Biochemist: This site mixes aromatic rings with acidic and basic side chains, so a binder must cover greasy surface without stranding charges. The target comes from a Streptomyces serine/threonine protein kinase, and the binder is a 79-residue minibinder.

Target: MPPEGWRRDVKTGSEVHYTSPDAAQELAAKSSLARDDLMDSWQKSEENAQQGQQYRKIRLERTTFRGHPAVVWEYTFTLQGAPWHARLLGFTVEGKSYQINTWYWPDMEAEALQTYEKVRDTFTVL

Starting binder: MNYSEVMSKLSPKQRKQAKKIYGRYWKRLGEKGYGDDLLEAFGSPKARKDFDKMFKEFYAQAKKEFPNNKKLQKLLKKQ

This is the structural model for those sequences.
Amino acid sequence: MPPEGWRRDVKTGSEVHYTSPDAAQELAAKSSLARDDLMDSWQKSEENAQQGQQYRKIRLERTTFRGHPAVVWEYTFTLQGAPWHARLLGFTVEGKSYQINTWYWPDMEAEALQTYEKVRDTFTVL
Amino acid sequence: MNYSEVMSKLSPKQRKQAKKIYGRYWKRLGEKGYGDDLLEAFGSPKARKDFDKMFKEFYAQAKKEFPNNKKLQKLLKKQ
Repeated sequence: MPPEGWRRDVKTGSEVHYTSPDAAQELAAKSSLARDDLMDSWQKSEENAQQGQQYRKIRLERTTFRGHPAVVWEYTFTLQGAPWHARLLGFTVEGKSYQINTWYWPDMEAEALQTYEKVRDTFTVL
Repeated sequence: MNYSEVMSKLSPKQRKQAKKIYGRYWKRLGEKGYGDDLLEAFGSPKARKDFDKMFKEFYAQAKKEFPNNKKLQKLLKKQ
């Protein structure tokens, strides 16, 4: 659960977004039936990222999360010179794919990471 | 002209206020439902029009908020 005062938006029945009070951070939690390899899907998304947003990959790699297969994707980009930092985590548990993702203004990184790590570490697979 | 240029003309106190203003426009934009990946959404022509409109509105509001900042007013007159 994100901190008090965040706006919660349910986009679909399986995707929820949270926006911080100052809008400096957005956080998304998402679930679906696992169909495709997440690494392949995110590599395709990365190919499309070259649309004038100054995309810069920090990492896109396979890992584990709570002993489960996972992928982490970290990158930066700009929207009309306004910078953003993205940290995405996707993992698979018993045939379901989960994502815990955040986007934040880079100069808010300390607070943004603290919030993201708390949400990630308290996330409950249902 | 872009967001980085505008912010560079502001004092630290003015940047804090400008970020609050920018955040309000950003929240309004987020209500349009651009999914879970800003990078992918920005690649569509429809989303770009909405982002461009949001930034134009932000710049117009900044012009009103900081009337005595001559560097900012000079930058925004180039529009």

Structural biologist: Every structure and binding outcome here is computed, not measured.

Biochemist: Might the W26L, F42Y, G43A design be expected to bind more poorly than the start?

Structural biologist: No, it should bind better, and it becomes the baseline. In binder helix 2, Leu26 keeps the tryptophan's contacts with target Ala23 and Trp84, trading Leu79 for Trp105. Loop residue Tyr42 lies against target Gln53 and Leu79 as phenylalanine did, while Ala43 makes no lasting contact. Leucine may fit the aromatic patch better, but the mutations share the credit.

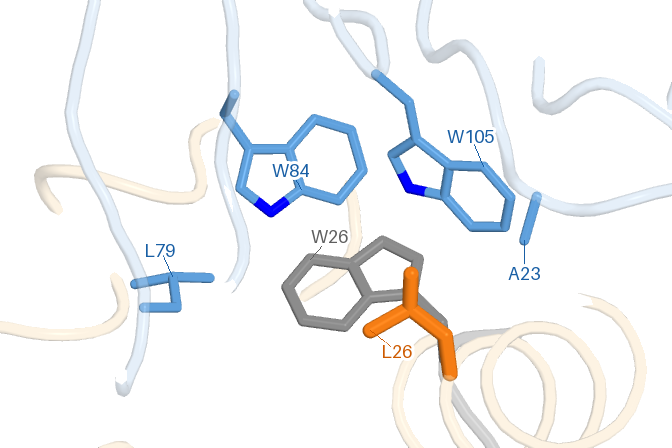
W26L beside target Ala23, Leu79, Trp84 and Trp105, with the old side chain gray, the new orange and target residues blue. In every panel, a dashed line is a polar contact in that particular model; the discussion ignores those that don't recur across predictions.

Biochemist: Before I order E31M, L38A and F51K together, do they hurt binding?

Structural biologist: Yes, predicted binding suffers badly, and no reliable pose emerges. In the baseline, Glu31 only grazes target Arg7, but Leu38 covers target Phe77, Leu79 and Trp84, and Phe51 also meets Leu79. Shrinking one hydrophobic group and charging another probably undermines that patch.

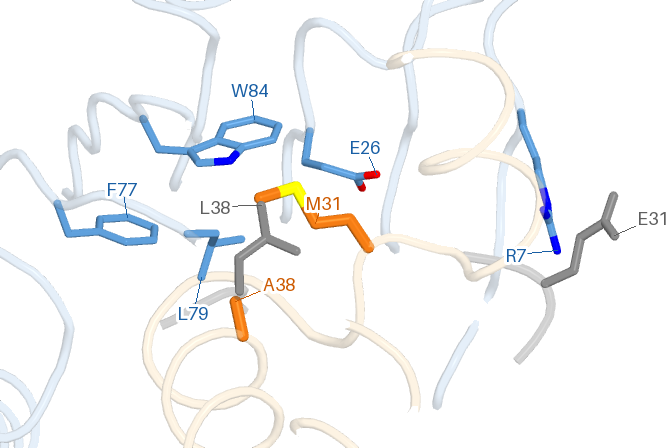
L38A and E31M laid onto the earlier pose, with target Arg7, Phe77, Leu79 and Trp84.

Biochemist: After N2S and S4Q, does the binder attach better?

Structural biologist: No, it is predicted to attach far less well, again without a trustworthy pose. At the binder's N-terminus, Asn2 rests on target Gln80 and Ser4 on Gly81. Glutamine might crowd that loop, though such modest contacts hardly explain the size of the loss.

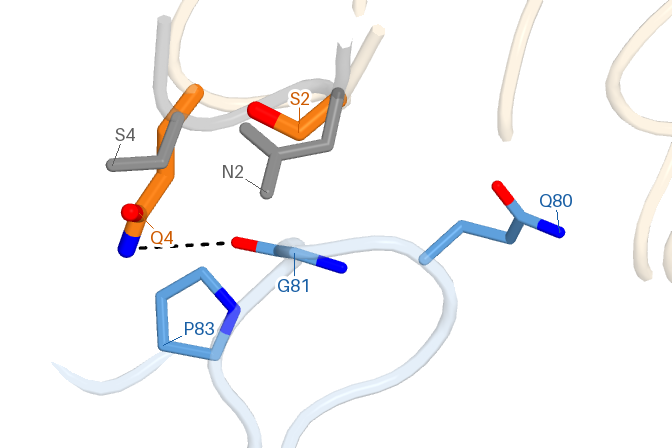
S4Q and N2S near target Gln80, Gly81 and Pro83.

Biochemist: Is G30A neutral for binding?

Structural biologist: No, it is predicted to be beneficial, and it joins the baseline. The glycine skims target Arg7 and the alanine skims Lys11, while binder Glu31 settles against Arg7 and Leu39 against target Tyr55. Alanine favors helices, so it may act by steadying helix 2.

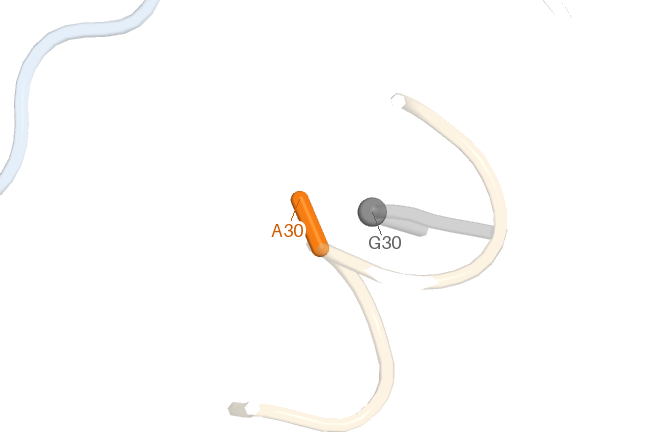
G30A, with no target residue close enough to draw.

Biochemist: Should I expect D36E, E40D and Y42E to boost binding?

Structural biologist: No, expect a decline. In helix 3, Glu36 keeps the aspartate's salt bridge to target Lys30 and reaches Trp103, but remains near the like-charged Glu15. Asp40 loses a hydrogen bond to target Ser45, and Glu42 gives up the ring's contacts with target Gln53 and Leu79. Any of these could contribute.

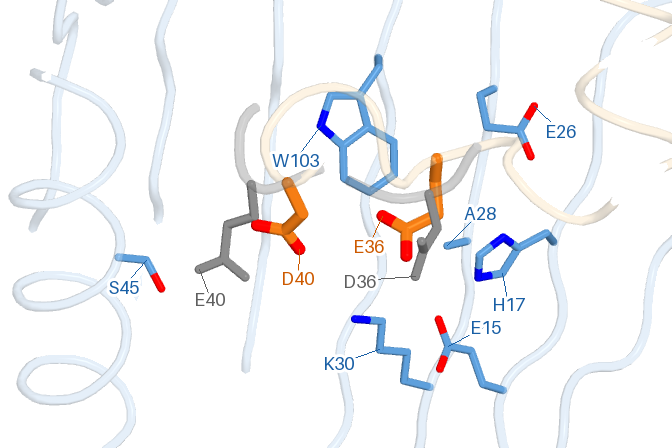
D36E and E40D among target Glu15, His17, Lys30, Ser45 and Trp103.

Biochemist: Would K27Q with D36A bind weaker than the baseline, or stronger?

Structural biologist: Stronger, by the prediction, so both carry forward. Lys27 hydrogen-bonds to the backbone of target Pro21, and Gln27 adds that of Ser20. Ala36 gives up the bridge to target Lys30 but escapes Glu15, nestles against Trp84 and Trp103, and hydrogen-bonds through its backbone to target Glu26. Relieving repulsion may be worth more than the bridge.

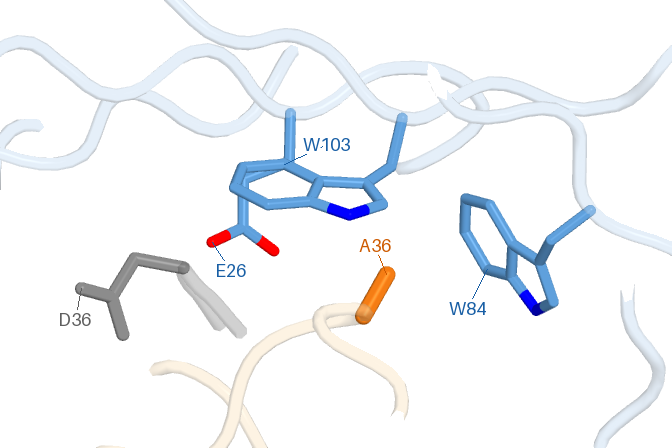
D36A with target Glu26, Trp84 and Trp103, the old binder laid onto the new pose.

Biochemist: Might E5Q, G35L and L38Y be expected to weaken binding?

Structural biologist: No, this design should bind better, and it is the new baseline. Position 5 stays off the target. Leu35 leans on target Glu26, which glycine only brushed, while Tyr38 abandons leucine's contacts with target Ala49, Gln53 and Phe77. The binder shifts, bringing its Tyr22 into a hydrogen bond with target Trp84 and its Ala30 onto Thr19. The gain may come from that overall reseating.

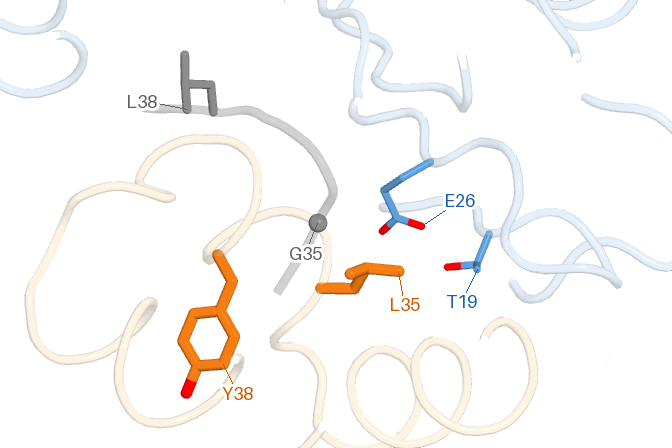
L38Y and G35L with target Thr19 and Glu26, the old binder laid onto the new pose.

Biochemist: Before Y42F goes on my order sheet, does it hurt binding?

Structural biologist: Yes, severely, in the prediction. Tyr42 now hydrogen-bonds to the backbone of target Ala49 and lies against Ala49, Gly52, Phe77 and Leu79. Phenylalanine touches just Gln53 and Leu79, and binder Tyr22 and Leu39 lose their hold on target Trp84. Only a hydroxyl is removed, so it probably anchors the ring and the surrounding fit.

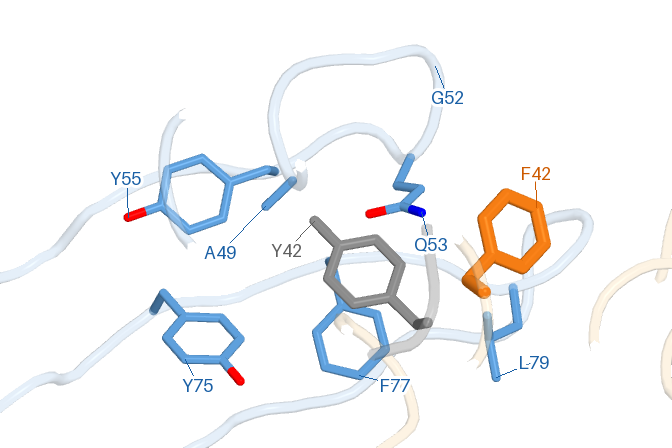
Y42F among target Ala49, Gly52, Gln53, Phe77 and Leu79.

Biochemist: Does the binder attach better with N2D, Y42F and D52S together?

Structural biologist: No, it is expected to attach less well. Phe42 again lacks the bond to target Ala49. In helix 4, Ser52 loses aspartate's hydrogen bond to target Gln80, while Asp2 keeps touching Gln80 and adds Gly81. The contacts do not explain why the drop is milder than with Y42F alone.

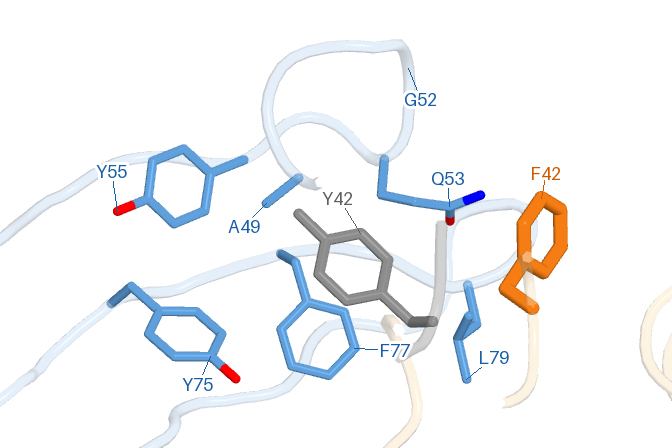
Y42F in this design, near target Ala49, Gln53, Phe77 and Leu79.

Biochemist: Are E31A and E40R together a neutral change?

Structural biologist: No, they are computed to be detrimental. Ala31 nearly loses glutamate's contact with target Arg7. Glu40 pairs with target Lys30 and rests on Trp103, whereas Arg40 finds no stable partner, and the pose moves. Reversing a charge beside lysine is a plausible cost.

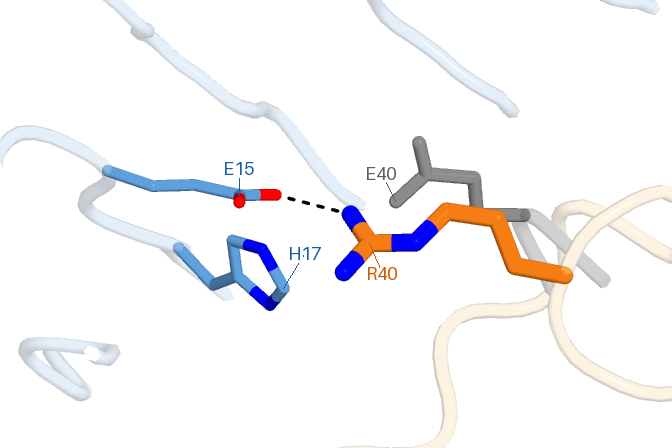
E40R with target Glu15 and His17, the old binder laid onto the new pose.

Biochemist: Should I expect a boost from L26N?

Structural biologist: No, expect a steep decline. Asn26 still touches target Ala23 and Trp84 but loses Trp105. The binder shifts, and its backbone hydrogen bonds to target Lys11 and Glu26 disappear. A polar amide is probably a poor substitute for leucine against two tryptophans.

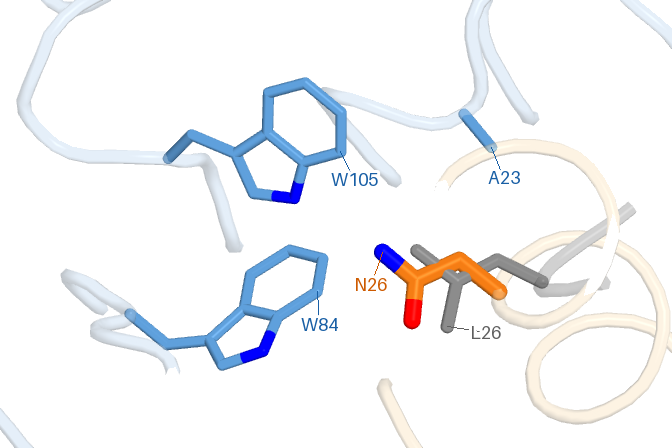
L26N beside target Ala23, Trp84 and Trp105.

Biochemist: Would F51L bind weaker than the baseline, or stronger?

Structural biologist: Weaker, the prediction says. Either side chain reaches target Leu79 from helix 4, but with leucine, binder Tyr42 slips off target Ala49 and Phe77. The larger ring may help brace that tyrosine.

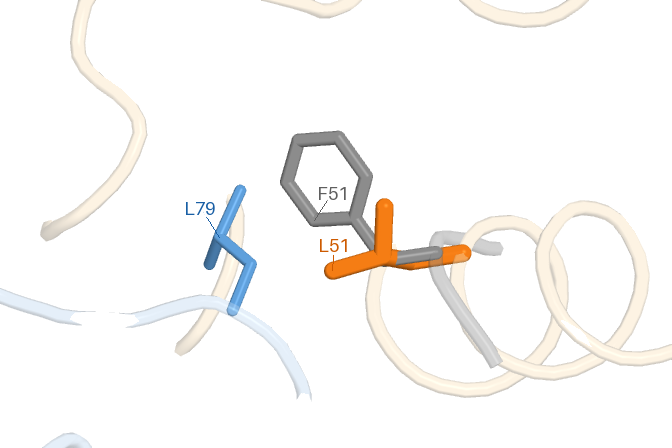
F51L next to target Leu79.

Biochemist: Might a design with Q27R, E31Y and F55W be expected to bind more poorly?

Structural biologist: Yes, much poorer binding is expected. Arg27 swaps glutamine's backbone hydrogen bonds for contact with target Ala23, and Tyr31 scarcely reaches Arg7. Trp55 keeps target Gln80 but loses phenylalanine's contacts with Leu79 and Ala82. The pose changes and the binder's N-terminus lets go of that loop. Added bulk may be responsible, though no mutation is isolated.

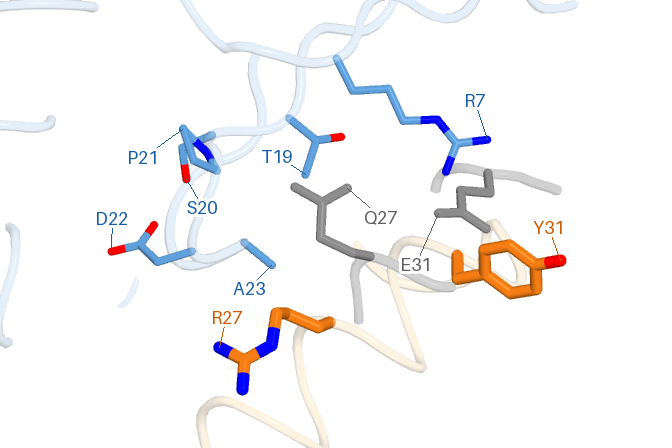
Q27R and E31Y near target Arg7, Ser20, Pro21 and Ala23.

Biochemist: Before I order A36E, does it hurt binding?

Structural biologist: Yes, predicted binding suffers. Glu36 gains a salt bridge to target Lys30 and a hydrogen bond to His17, yet loses alanine's backbone bond to target Glu26 and brings its charge near Glu15. The new bonds apparently do not repay those costs.

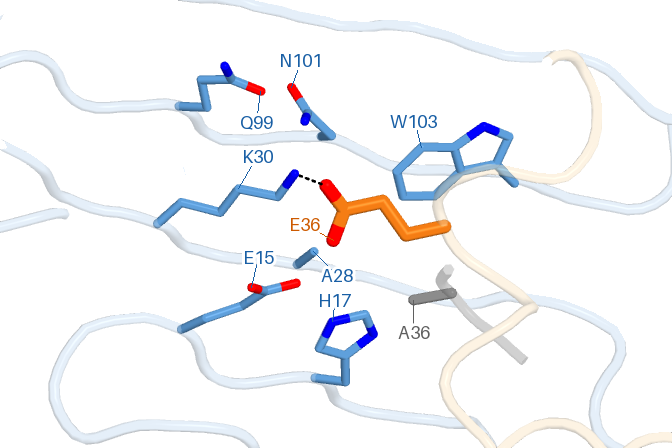
A36E among target Glu15, His17, Ala28, Lys30 and Trp103.

Biochemist: And after A36D, does the binder attach better?

Structural biologist: No, it should attach far less well. Aspartate likewise bridges to target Lys30, sits near Glu15 and forfeits the bond to Glu26. Binder Tyr22 and Leu39 also come away from target Trp84. The shorter acid may have less freedom to place its charge, and this reversal suggests that D36A contributes to the earlier gain.

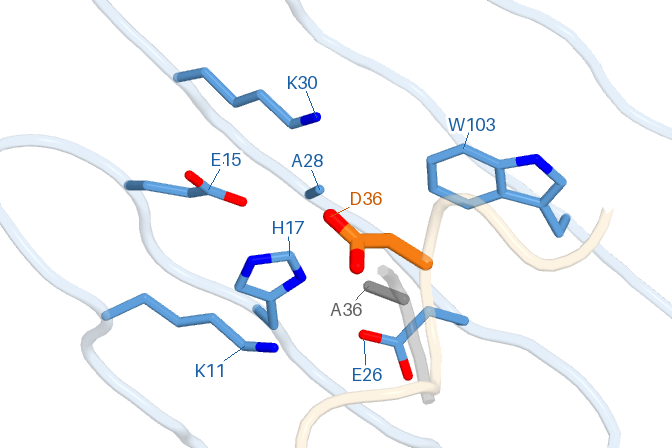
A36D among target Glu15, His17, Glu26 and Lys30.

Biochemist: Is E40R with F55Y neutral?

Structural biologist: No, the pair is predicted to be detrimental. Arg40 now finds target Glu15, in place of glutamate's contacts with Lys30 and Trp103. Binder Tyr55 hydrogen-bonds to the backbone of target Leu79 but leaves Ala82, and binder Tyr42 loses contact with target Ala49 and Phe77. New polar bonds seem not to offset the lost packing.

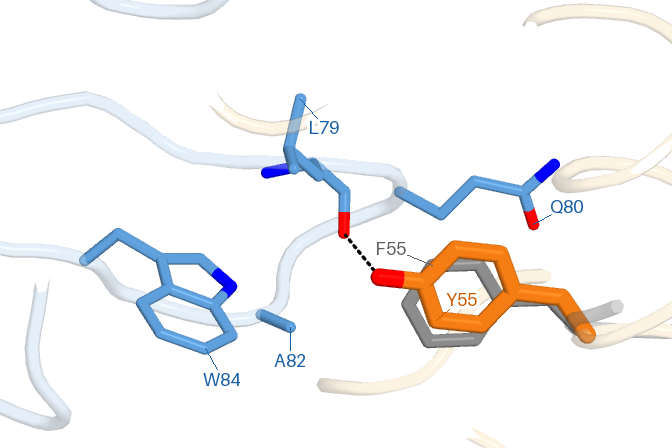
F55Y beside target Leu79, Gln80, Ala82 and Trp84.

Biochemist: Should I expect Q27R, A36D and Y42H to boost binding?

Structural biologist: No, expect a large decline. Arg27 keeps glutamine's backbone bonds and adds target Thr19. Asp36 pairs with target Lys11 but approaches the acidic Glu26. His42 retains only contact with target Ala49, without the hydrogen bond. A36D alone is already costly, so arginine need not be to blame.

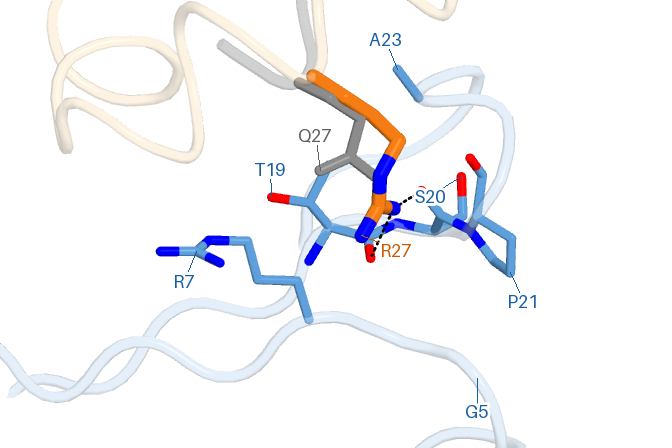
Q27R near target Thr19, Ser20 and Pro21.

Biochemist: Would Y22V with G23V bind weaker than the baseline, or stronger?

Structural biologist: Much weaker, by the prediction. Tyr22 lies against target Ala82 and Trp105 and hydrogen-bonds to Trp84, while Val22 hardly reaches Trp105. Val23 presses on target Asp22, which glycine only skirts. The binder moves, and its Lys19 loses target Trp105 and the salt bridge to Asp107. The missing ring, crowding and valine's poor helix preference could all matter.

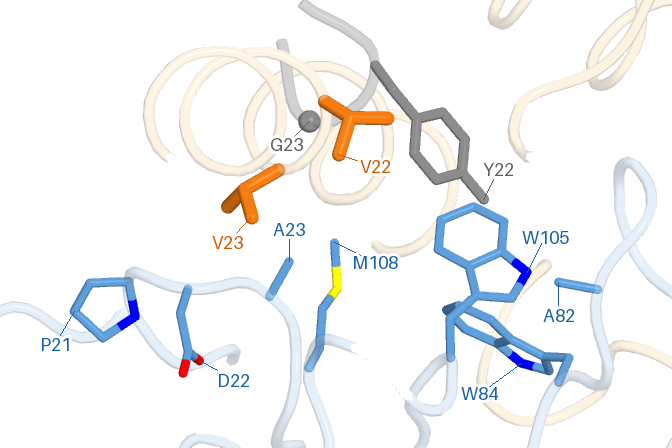
Y22V and G23V near target Asp22, Ala82, Trp84 and Trp105.

Biochemist: Which design comes out best overall?

Structural biologist: The one carrying E5Q, W26L, K27Q, G30A, G35L, D36A, L38Y, F42Y and G43A. It is predicted to bind far better than the start, with a confidently modelled interface.

Final binder: MNYSQVMSKLSPKQRKQAKKIYGRYLQRLAEKGYLADYLEAYASPKARKDFDKMFKEFYAQAKKEFPNNKKLQKLLKKQ

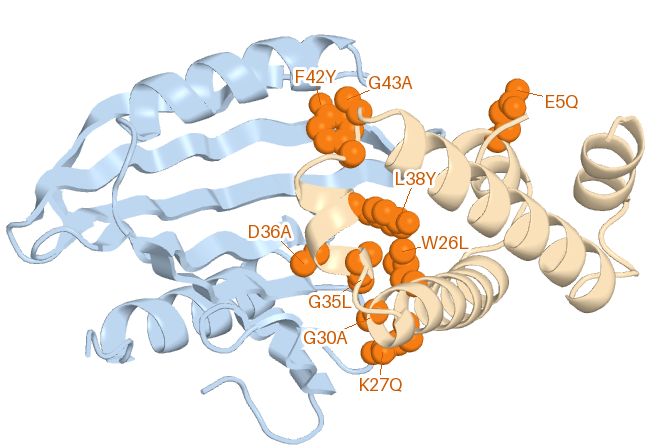
The final complex, with the target pale blue, the binder pale orange and side chains that differ from the start as orange spheres.

Biochemist: So what does this target want from a binder?

Structural biologist: The predictions favor hydrophobic cover, fastened by well-placed hydrogen bonds. Binder Tyr22 and Leu26 cover target Trp84 and Trp105, and binder Leu39 meets Trp84 and Trp103. Position 42 needs tyrosine, hydroxyl included, to hold the backbone of target Ala49. Phenylalanines at binder positions 51 and 55 suit target Leu79. Helix 2 prefers alanine to glycine at 30, and position 36 does best small and uncharged.

Around these, the favored design keeps binder Gln27 on the backbone of target Ser20 and Pro21, Glu40 paired with target Lys30, and Lys19 with target Asp107. The binder's N-terminus, Asp52 and Tyr59 hold the loop around target Gln80. Those roles are less certain, since none is tested alone.

The predictions argue against an acid at binder position 36, a polar amide at 26, a smaller side chain at 51 and losing the hydroxyl at 42. They also warn against counting on a new salt bridge that displaces a snug fit.